Biochemist: Which surface does the binder cover? The target is a TfoX N-terminal domain-containing protein: MDNVEIEEVFSSLGPVGIKRMFSGKGIYHQGVIIALYLFDELMLKADAQSAPAFSAAGARQWVYQREGKNPVAMPYWSVPEDAYDDPDEMAKWVRLAFEAGLRAETGKARPKGKTARASAKMRQKGPGEG

The starting binder is: QEEDLTPPVAKYFKKVLRENKGGNEIDVLKRLIDYIKEILGVSNSDVFPFAIALMTKLKFSDSEFDAAEEYFF

Computed backbone of the complex, before any changes:
Amino acid sequence: MDNVEIEEVFSSLGPVGIKRMFSGKGIYHQGVIIALYLFDELMLKADAQSAPAFSAAGARQWVYQREGKNPVAMPYWSVPEDAYDDPDEMAKWVRLAFEAGLRAETGKARPKGKTARASAKMRQKGPGEG
Amino acid sequence: QEEDLTPPVAKYFKKVLRENKGGNEIDVLKRLIDYIKEILGVSNSDVFPFAIALMTKLKFSDSEFDAAEEYFF
């Protein structure tokens, strides 16, 4: 998937920034990371609030596992396949990715019934990148 | 628009490896991963997938993957 195709996927949000490192890409909207392109696959950012929708649509969560090690689930999910043929569906998924990215940036989410450690920090970016 | 971070990352990796010749392998990986996190402007949960993809592409050893995993998990 080239950058033109990536930009088209996110067109309903508006312009995206792309930071490339070797064959990997980070995809940003308004300075917020919302997707990764790694191992020839586009993966959308998600969190506990949005992950059930991705799962119900048949998306796959990126799970890191080496042989003999415990799997570790990452906060990135594949794009539901039907979205590529349906612009309104694609718009929904990329909006969920942006909303998950915004929640991570604020670090204000507090899980019910348990004290959460805020892992997100105030944004440390310089002025107007992207 | 695309920003190509490959050249500065490659340059920084070469620098760190030279400065830490004979040094602790875990400490070297922490420096490299922290640089990637800074230059991408992301948190640990976002940098780890990127770091793993990079280490895979650059053919890092099993011991280096063990060290990175201990740093993250």
């Amino acid at each position: 998937m080239d950058n033109v195709e990536i930009e088209e996927v996110f067109s309903s949000l508006g312009p995206v920034g792309i930071k490339r490192m070797f064959s990997g890409k980070g995809i940003y909207h308004q300075g917020v990371i919302i997707a990764l392109y790694l191992f020839d696959e586009l993966m959308l950012k998600a969190d506990a609030q949005s992950a059930p929708a991705f799962s119900a649509a048949g998306a796959r969560q990126w799970v890191y596992q080496r042989e003999g090690k415990n799997p570790v689930a990452m906060p990135y999910w594949s794009v539901p396949e039907d979205a590529y043929d349906d612009p309104d569906e694609m718009a929904k998924w990329v909006r969920l990715a942006f909303e998950a990215g915004l929640r991570a940036e604020t670090g204000k989410a507090r899980p019910k019934g348990k004290t959460a450690r805020a892992s997100a920090k105030m944004r440390q970016k310089g002025p107007g990148e992207g | 628009q695309e920003e190509d971070l490959t050249p500065p990352v490659a340059k920084y990796f070469k620098k760190v490896l030279r400065e830490n010749k004979g040094g602790n392998e875990i400490d070297v990986l922490k420096r490299l991963i922290d640089y990637i996190k800074e230059i991408l402007g992301v948190s640990n949960s976002d940098v780890f997938p990127f770091a793993i993809a990079l280490m895979t592409k650059l053919k890092f050893s099993d011991s280096e993957f063990d060290a990175a995993e201990e740093y993250f998990f």

Structural biologist: It covers a hydrophobic patch of strands and loops, including the target's Met21, Phe22, Leu36 and Met74, bordered by its basic Arg20, Lys45 and Arg66. The binder lays its short N-terminal strand against the target's Ile18 and Arg20, and its third helix across the patch. All structures and binding outcomes here come from evaluating computer models, not from measurement.

Biochemist: What happens when the binder's aspartate 46 goes to arginine and aspartate 62 to methionine?

Structural biologist: The variant is predicted to bind far worse, with no reliable placement. The aspartates had formed salt bridges with the target's Lys45 and Arg66, respectively. Both swaps remove a complementary charge, and arginine probably adds repulsion.

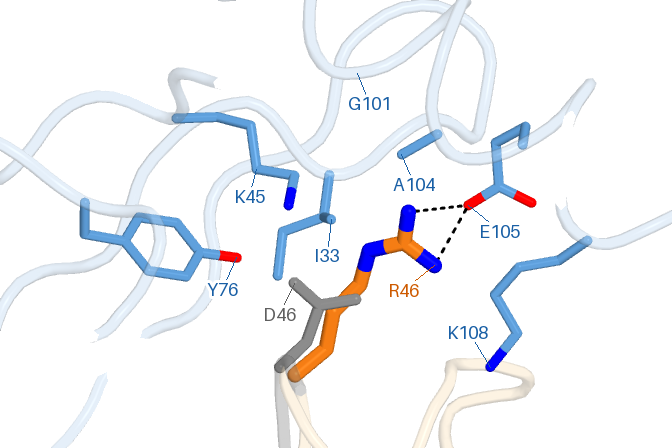
Aspartate 46 to arginine near target Ile33, Lys45 and Tyr76, with the old side chain gray, the new one orange and target residues blue. Each close-up shows one of several predicted models, with close polar atoms joined by dashes; the discussion ignores those that don't recur across predictions.

Biochemist: And leucine 40 to arginine with aspartate 66 to asparagine?

Structural biologist: That scores far below the start. Arg40 gives up leucine's packing against the target's Lys19 and Met21, while Asn66 trades salt bridges to its Arg66 and Lys69 for a hydrogen bond to Arg66. The binder shifts, and its strand pairing frays.

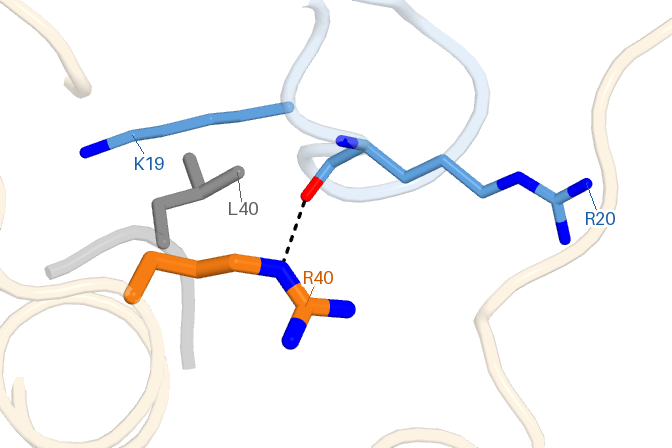
Leucine 40 to arginine, beside target Lys19 and Arg20.

Biochemist: Threonine 6 to methionine, plus phenylalanine 48 to isoleucine?

Structural biologist: The pair is predicted to be very harmful. Thr6 touched the target's Phe22 and hydrogen-bonded to its backbone; methionine has no hydroxyl and meets the target's Lys19 instead. Ile48 keeps contact with target Met74 but loses Tyr64.

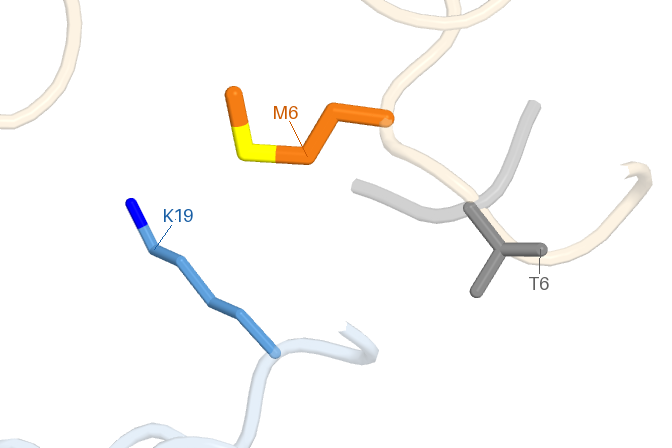
Threonine 6 to methionine, with target Lys19.

Biochemist: How about glutamate 2 to arginine and alanine 10 to tyrosine?

Structural biologist: It underperforms in silico. Glu2 bonded to the target's Asn3 and Arg20, whereas arginine finds no lasting partner, plausibly repelled by Arg20. Tyr10 settles against target Phe22, but the binder moves and loses strand hydrogen bonds.

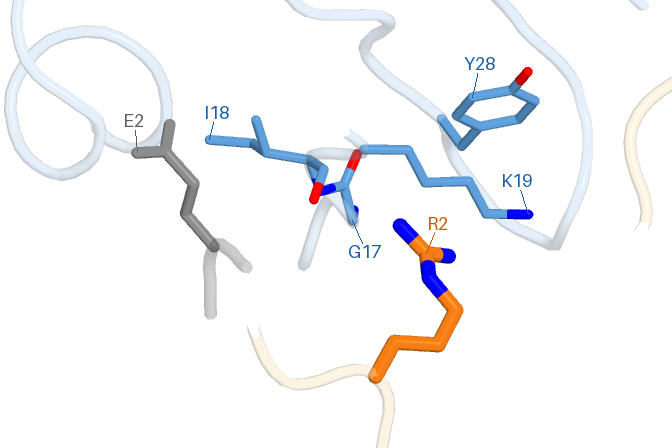
Glutamate 2 to arginine, near target Ile18 and Lys19.

Biochemist: Threonine 6 to valine, aspartate 46 to asparagine and proline 49 to valine?

Structural biologist: Predicted binding is much worse, and the binder's position is uncertain. These swaps preserve rough size but remove the hydroxyl that bonded to target Phe22, the charge facing Lys45, and the ring resting on Leu36, Trp62 and Met74.

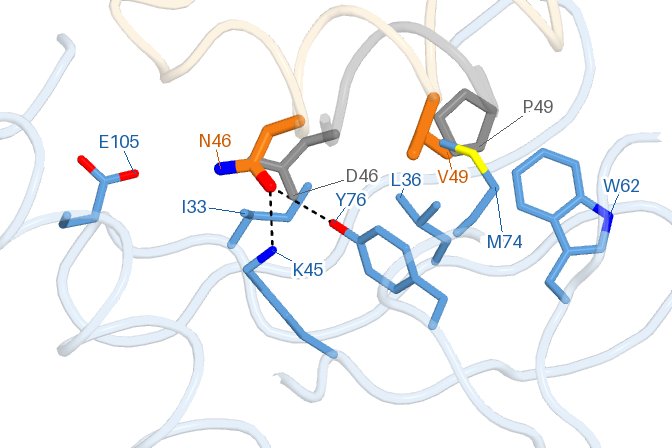
Proline 49 to valine and aspartate 46 to asparagine, among target Leu36, Lys45, Trp62 and Met74.

Biochemist: Take glutamate 2 to tryptophan, proline 49 to glutamate and glutamate 69 to leucine.

Structural biologist: This scores far below the running best, still the start, and yields no dependable complex. Acids that paired with the target's Arg20, Arg66 and Lys69 disappear, and a charge replaces proline on a greasy surface, where shedding water is probably costly.

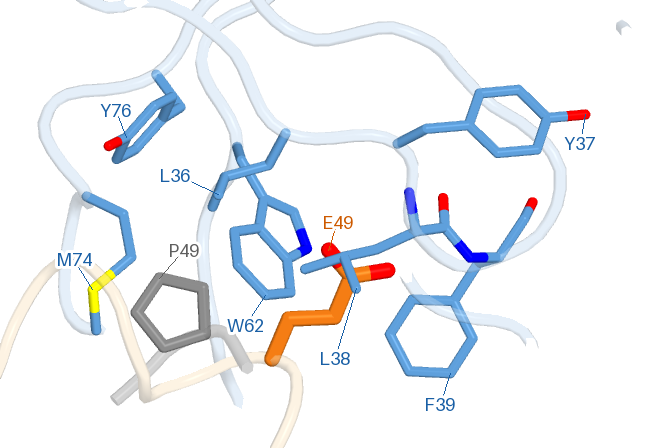
Proline 49 to glutamate, overlaid near target Leu36, Trp62 and Met74.

Biochemist: What about glutamate 3 to tryptophan and threonine 56 to tyrosine?

Structural biologist: Together they are predicted to be strongly harmful. Glu3's backbone paired with the target's Ile18 and Arg20; Trp3 makes no persistent contact. Position 56 leaves target Phe39 and only grazes Tyr64.

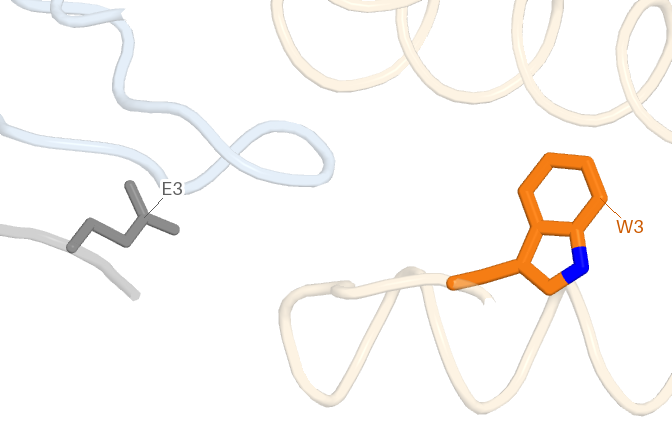
Glutamate 3 to tryptophan, with no target residue close enough to draw.

Biochemist: Glycine 41 to asparagine, with phenylalanine 48 to arginine?

Structural biologist: These are predicted to be harmless, though no improvement, so the start stays. Asn41 only brushes the target's Lys19. Arg48 loses target Tyr64 but still lies against Met74, suggesting that the aromatic ring is dispensable.

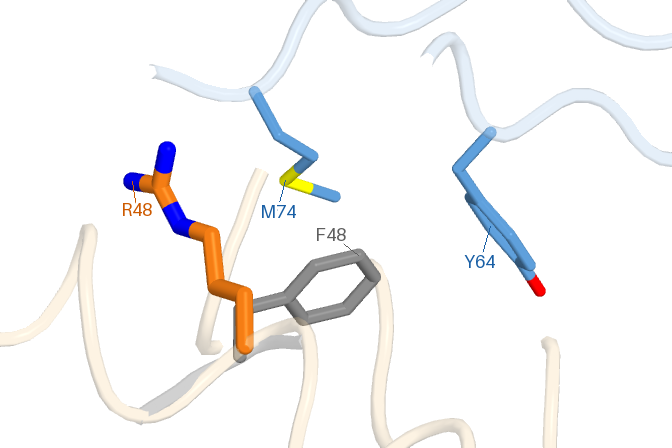
Phenylalanine 48 to arginine, beside target Tyr64 and Met74.

Biochemist: Leucine 5 to aspartate, threonine 6 to leucine and leucine 54 to tyrosine?

Structural biologist: That variant is predicted to bind worse. Positions 5 and 6 let go of the target's stretch from Lys19 to Phe22, and the binder slides. Tyr54 retains leucine's contact with that Phe22, so the loss may lie mainly at the N-terminus.

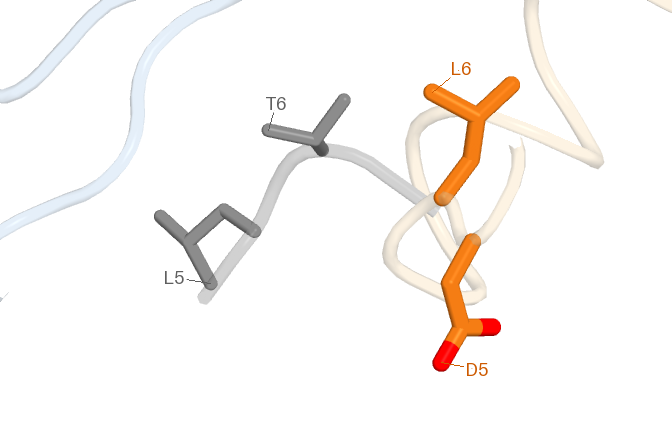
Leucine 5 to aspartate and threonine 6 to leucine, with no target residue within drawing range.

Biochemist: And leucine 5 to asparagine alongside glutamate 69 to glutamine?

Structural biologist: It underperforms badly in silico. Polar Asn5 abandons leucine's packing on target Lys19 and Met21, and the binder shifts. Neutral Gln69 hydrogen-bonds to target Arg66 but loses the salt bridges and the contact with Tyr64.

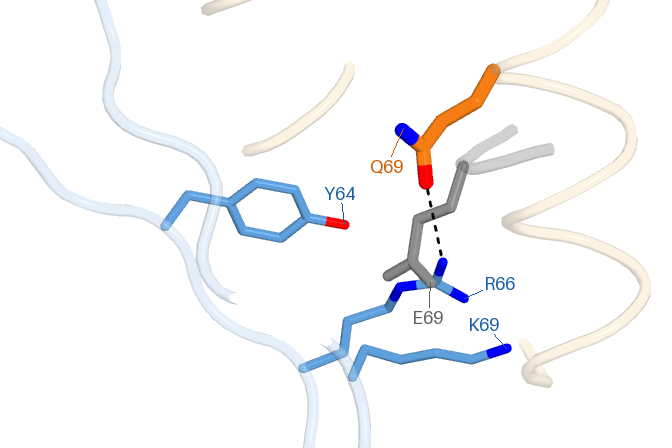
Glutamate 69 to glutamine, near target Tyr64, Arg66 and Lys69.

Biochemist: Lysine 57 to serine and phenylalanine 73 to methionine?

Structural biologist: The variant scores about level with the start and is not kept. Either residue at 57 just skims the target's Ser23. Met73 holds target Val72 while releasing Tyr64 and Met74, so those terminal contacts seem to matter little.

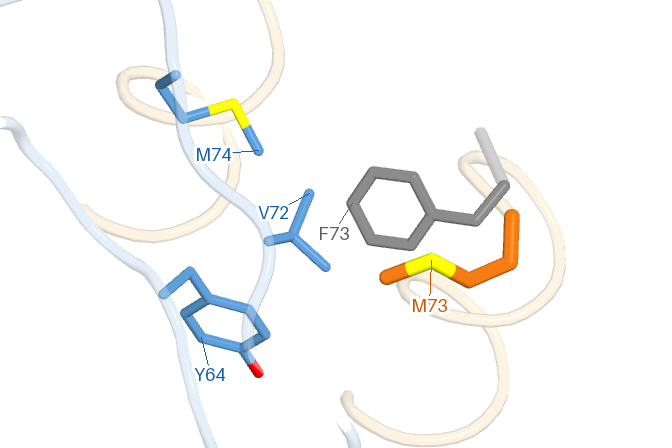
Phenylalanine 73 to methionine, with target Tyr64, Val72 and Met74.

Biochemist: Valine 9 to methionine, aspartate 46 to leucine and lysine 57 to serine?

Structural biologist: Those are predicted to be very harmful, leaving no trustworthy arrangement. Ser57 was just tolerated, so suspicion falls on lengthening Val9, which touched target Met21, or removing Asp46's bonds to target Lys45 and Tyr76.

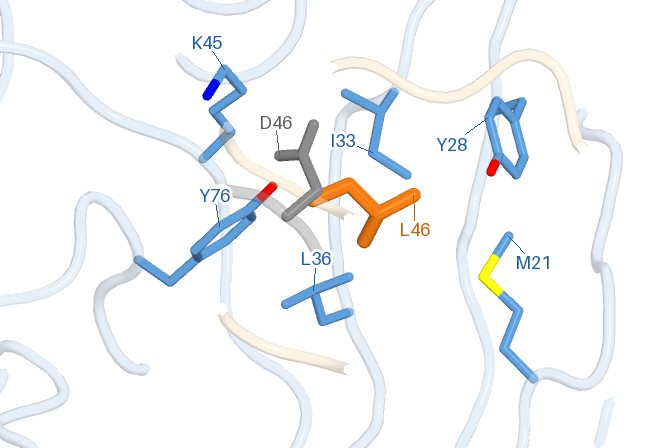
Aspartate 46 to leucine, near target Ile33, Lys45 and Tyr76.

Biochemist: What of glutamine 1 to glutamate and glutamate 2 to isoleucine?

Structural biologist: It scores far below the start, without a convincing placement. Gln1 bound target Ile18 through its backbone, while Glu2 used its side chain for target Arg20. Moving the acid one position along apparently cannot replace that salt bridge.

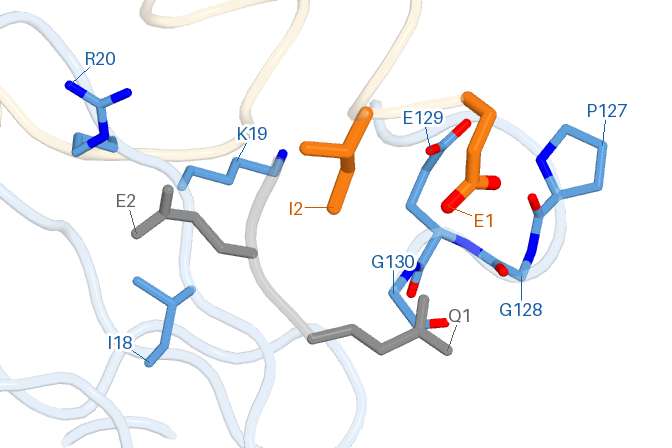
Glutamine 1 to glutamate and glutamate 2 to isoleucine, overlaid near target Ile18, Lys19 and Arg20.

Biochemist: Lysine 11 to asparagine, phenylalanine 50 to arginine and leucine 54 to phenylalanine?

Structural biologist: The trio is predicted to bind worse. Position 11 stays off the interface, and 54 still meets target Phe22. Phe50 spanned the target's Met21, Gly24 to Gly26, Leu36 and Leu38; arginine keeps only Leu36, and its charge probably suits this hydrophobic spot poorly.

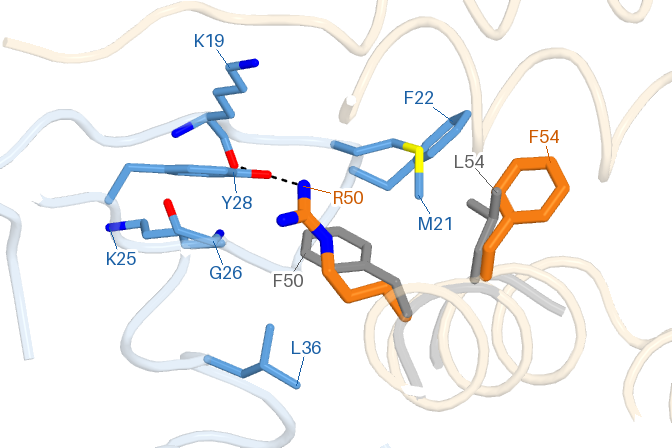
Phenylalanine 50 to arginine and leucine 54 to phenylalanine, near target Met21, Phe22 and Leu36.

Biochemist: Proline 49 to phenylalanine, with phenylalanine 73 to tyrosine?

Structural biologist: This underperforms severely in silico. Phe49 adds the target's Leu38 and Tyr76 to proline's contacts, but the binder's Phe50 loses Leu38 and its Ala53 loses target Phe39. The larger ring may prop the helix away. Tyr73 retains only target Val72, as the tolerated methionine did.

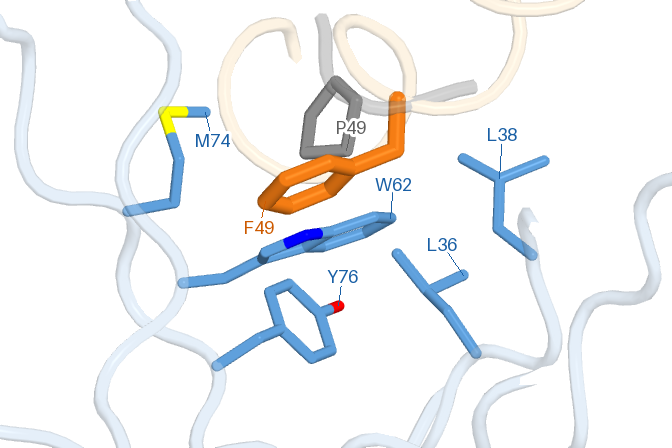
Proline 49 to phenylalanine, among target Leu36, Leu38, Trp62, Met74 and Tyr76.

Biochemist: Glycine 41 to asparagine, phenylalanine 48 to methionine and phenylalanine 73 to glutamine?

Structural biologist: They are predicted to be harmless, with no gain, so the start remains. Asn41 again grazes target Lys19. Met48 keeps the target's Tyr64 and Met74 and adds Val72, perhaps covering for Gln73, which disengages.

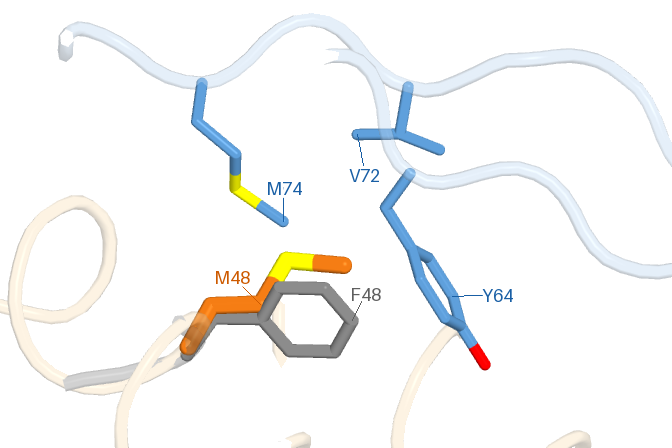
Phenylalanine 48 to methionine, with target Tyr64, Val72 and Met74.

Biochemist: Alanine 53 to tyrosine and glutamate 69 to aspartate?

Structural biologist: The variant outperforms the start in silico and becomes the running best, carrying both swaps forward. Alanine touched the target's Leu38 and Phe39; tyrosine also reaches Phe22 and Gly24 and hydrogen-bonds to Ser23 and Gly24. The shorter Asp69 keeps its bonds to target Tyr64 and Arg66 but loses Lys69. Tyrosine filling spare room is the likelier cause, though neither swap appears alone.

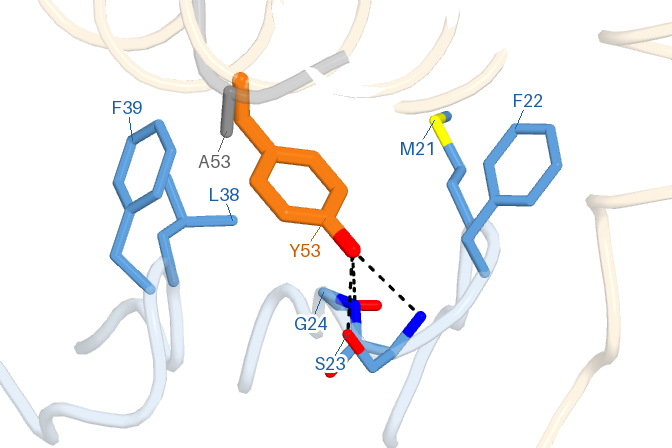
Alanine 53 to tyrosine, beside target Phe22, Ser23, Gly24, Leu38 and Phe39.

Biochemist: From there, glutamine 1 to lysine, leucine 40 to tryptophan and leucine 54 to isoleucine?

Structural biologist: That scores far below the running best and is dropped. Lys1 keeps its backbone bond to target Ile18. Trp40 spreads onto the target's Lys25 and Gly26, while the binder's Phe50 loses target Met21 and Lys25, which suggests crowding. Ile54 gives up target Phe22.

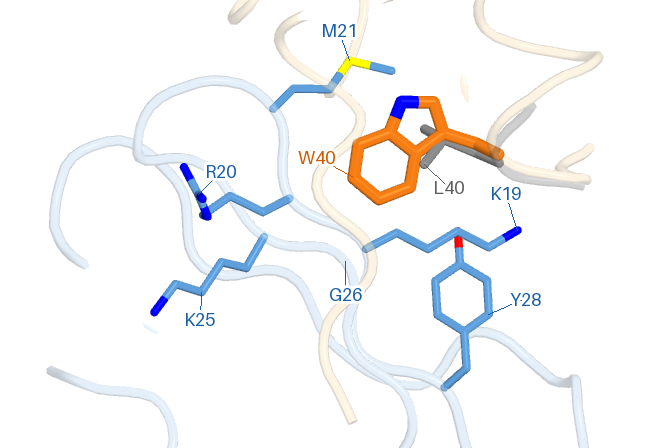
Leucine 40 to tryptophan, near target Lys19, Met21, Lys25, Gly26 and Tyr28.

Biochemist: Leucine 40 to phenylalanine, phenylalanine 50 to leucine and threonine 56 to tyrosine?

Structural biologist: This is predicted to bind better than the running best and replaces it. Phe40 preserves the packing on target Lys19 and Met21, and Tyr56, despite appearing in an earlier poor variant, keeps target Phe39. The smaller Leu50 touches only the target's Met21 and Leu36, perhaps making room for the binder's Tyr53, which now reaches Met21. The contacts don't reveal which swap drives the gain.

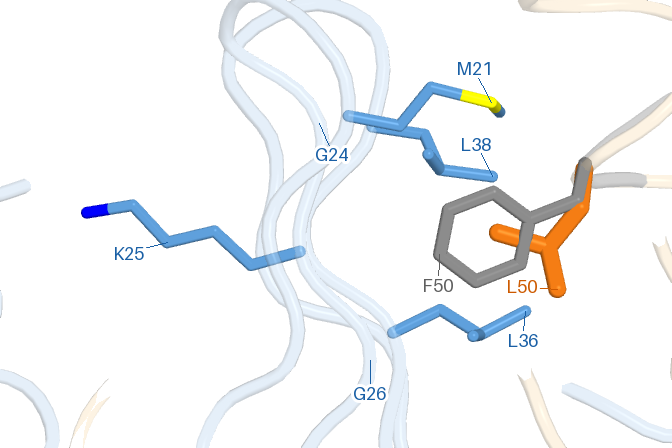
Phenylalanine 50 to leucine, near target Met21, Leu36 and Leu38.

Biochemist: Which design is best overall?

Structural biologist: That last variant, with Phe40, Leu50, Tyr53, Tyr56 and Asp69. It is predicted to bind far better than the start, with a confidently modelled interface: QEEDLTPPVAKYFKKVLRENKGGNEIDVLKRLIDYIKEIFGVSNSDVFPLAIYLMYKLKFSDSEFDAADEYFF

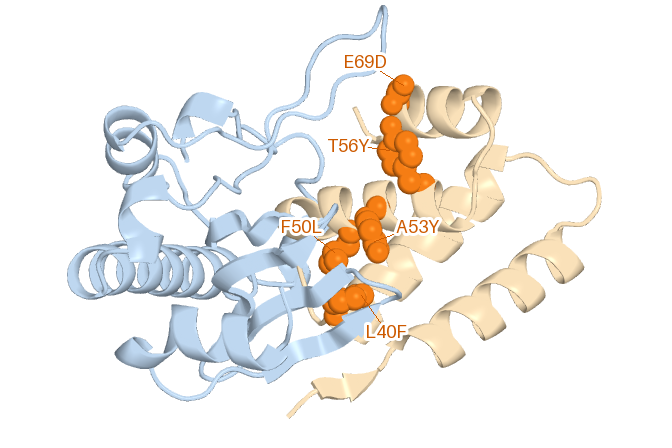
The final complex, with the target pale blue, the binder pale orange and side chains that differ from the start as orange spheres.

Biochemist: So what does this target want from a binder?

Structural biologist: The swaps came in groups, so single-position lessons are inferences. The predictions favor an N-terminal strand paired with the target's Ile18 and Arg20, followed by the binder's Leu5 and Thr6 for packing and a hydrogen bond. They favor acids at binder positions 2, 46, 62, 66 and 69, facing the target's Arg20, Lys45, Arg66 and Lys69.

In the binder's center, they favor fitted hydrophobic residues: phenylalanine at 40, proline at 49, leucine at 50 and 54, and tyrosine at 53 to reach the target's Phe22 to Gly24 turn. Binder positions 41, 48, 57 and 73 look forgiving. The predictions argue against removing those acids, disturbing the strand, putting charges at 40, 49 or 50, and adding bulk, such as Trp40 or Phe49, that gains contacts at its neighbors' expense.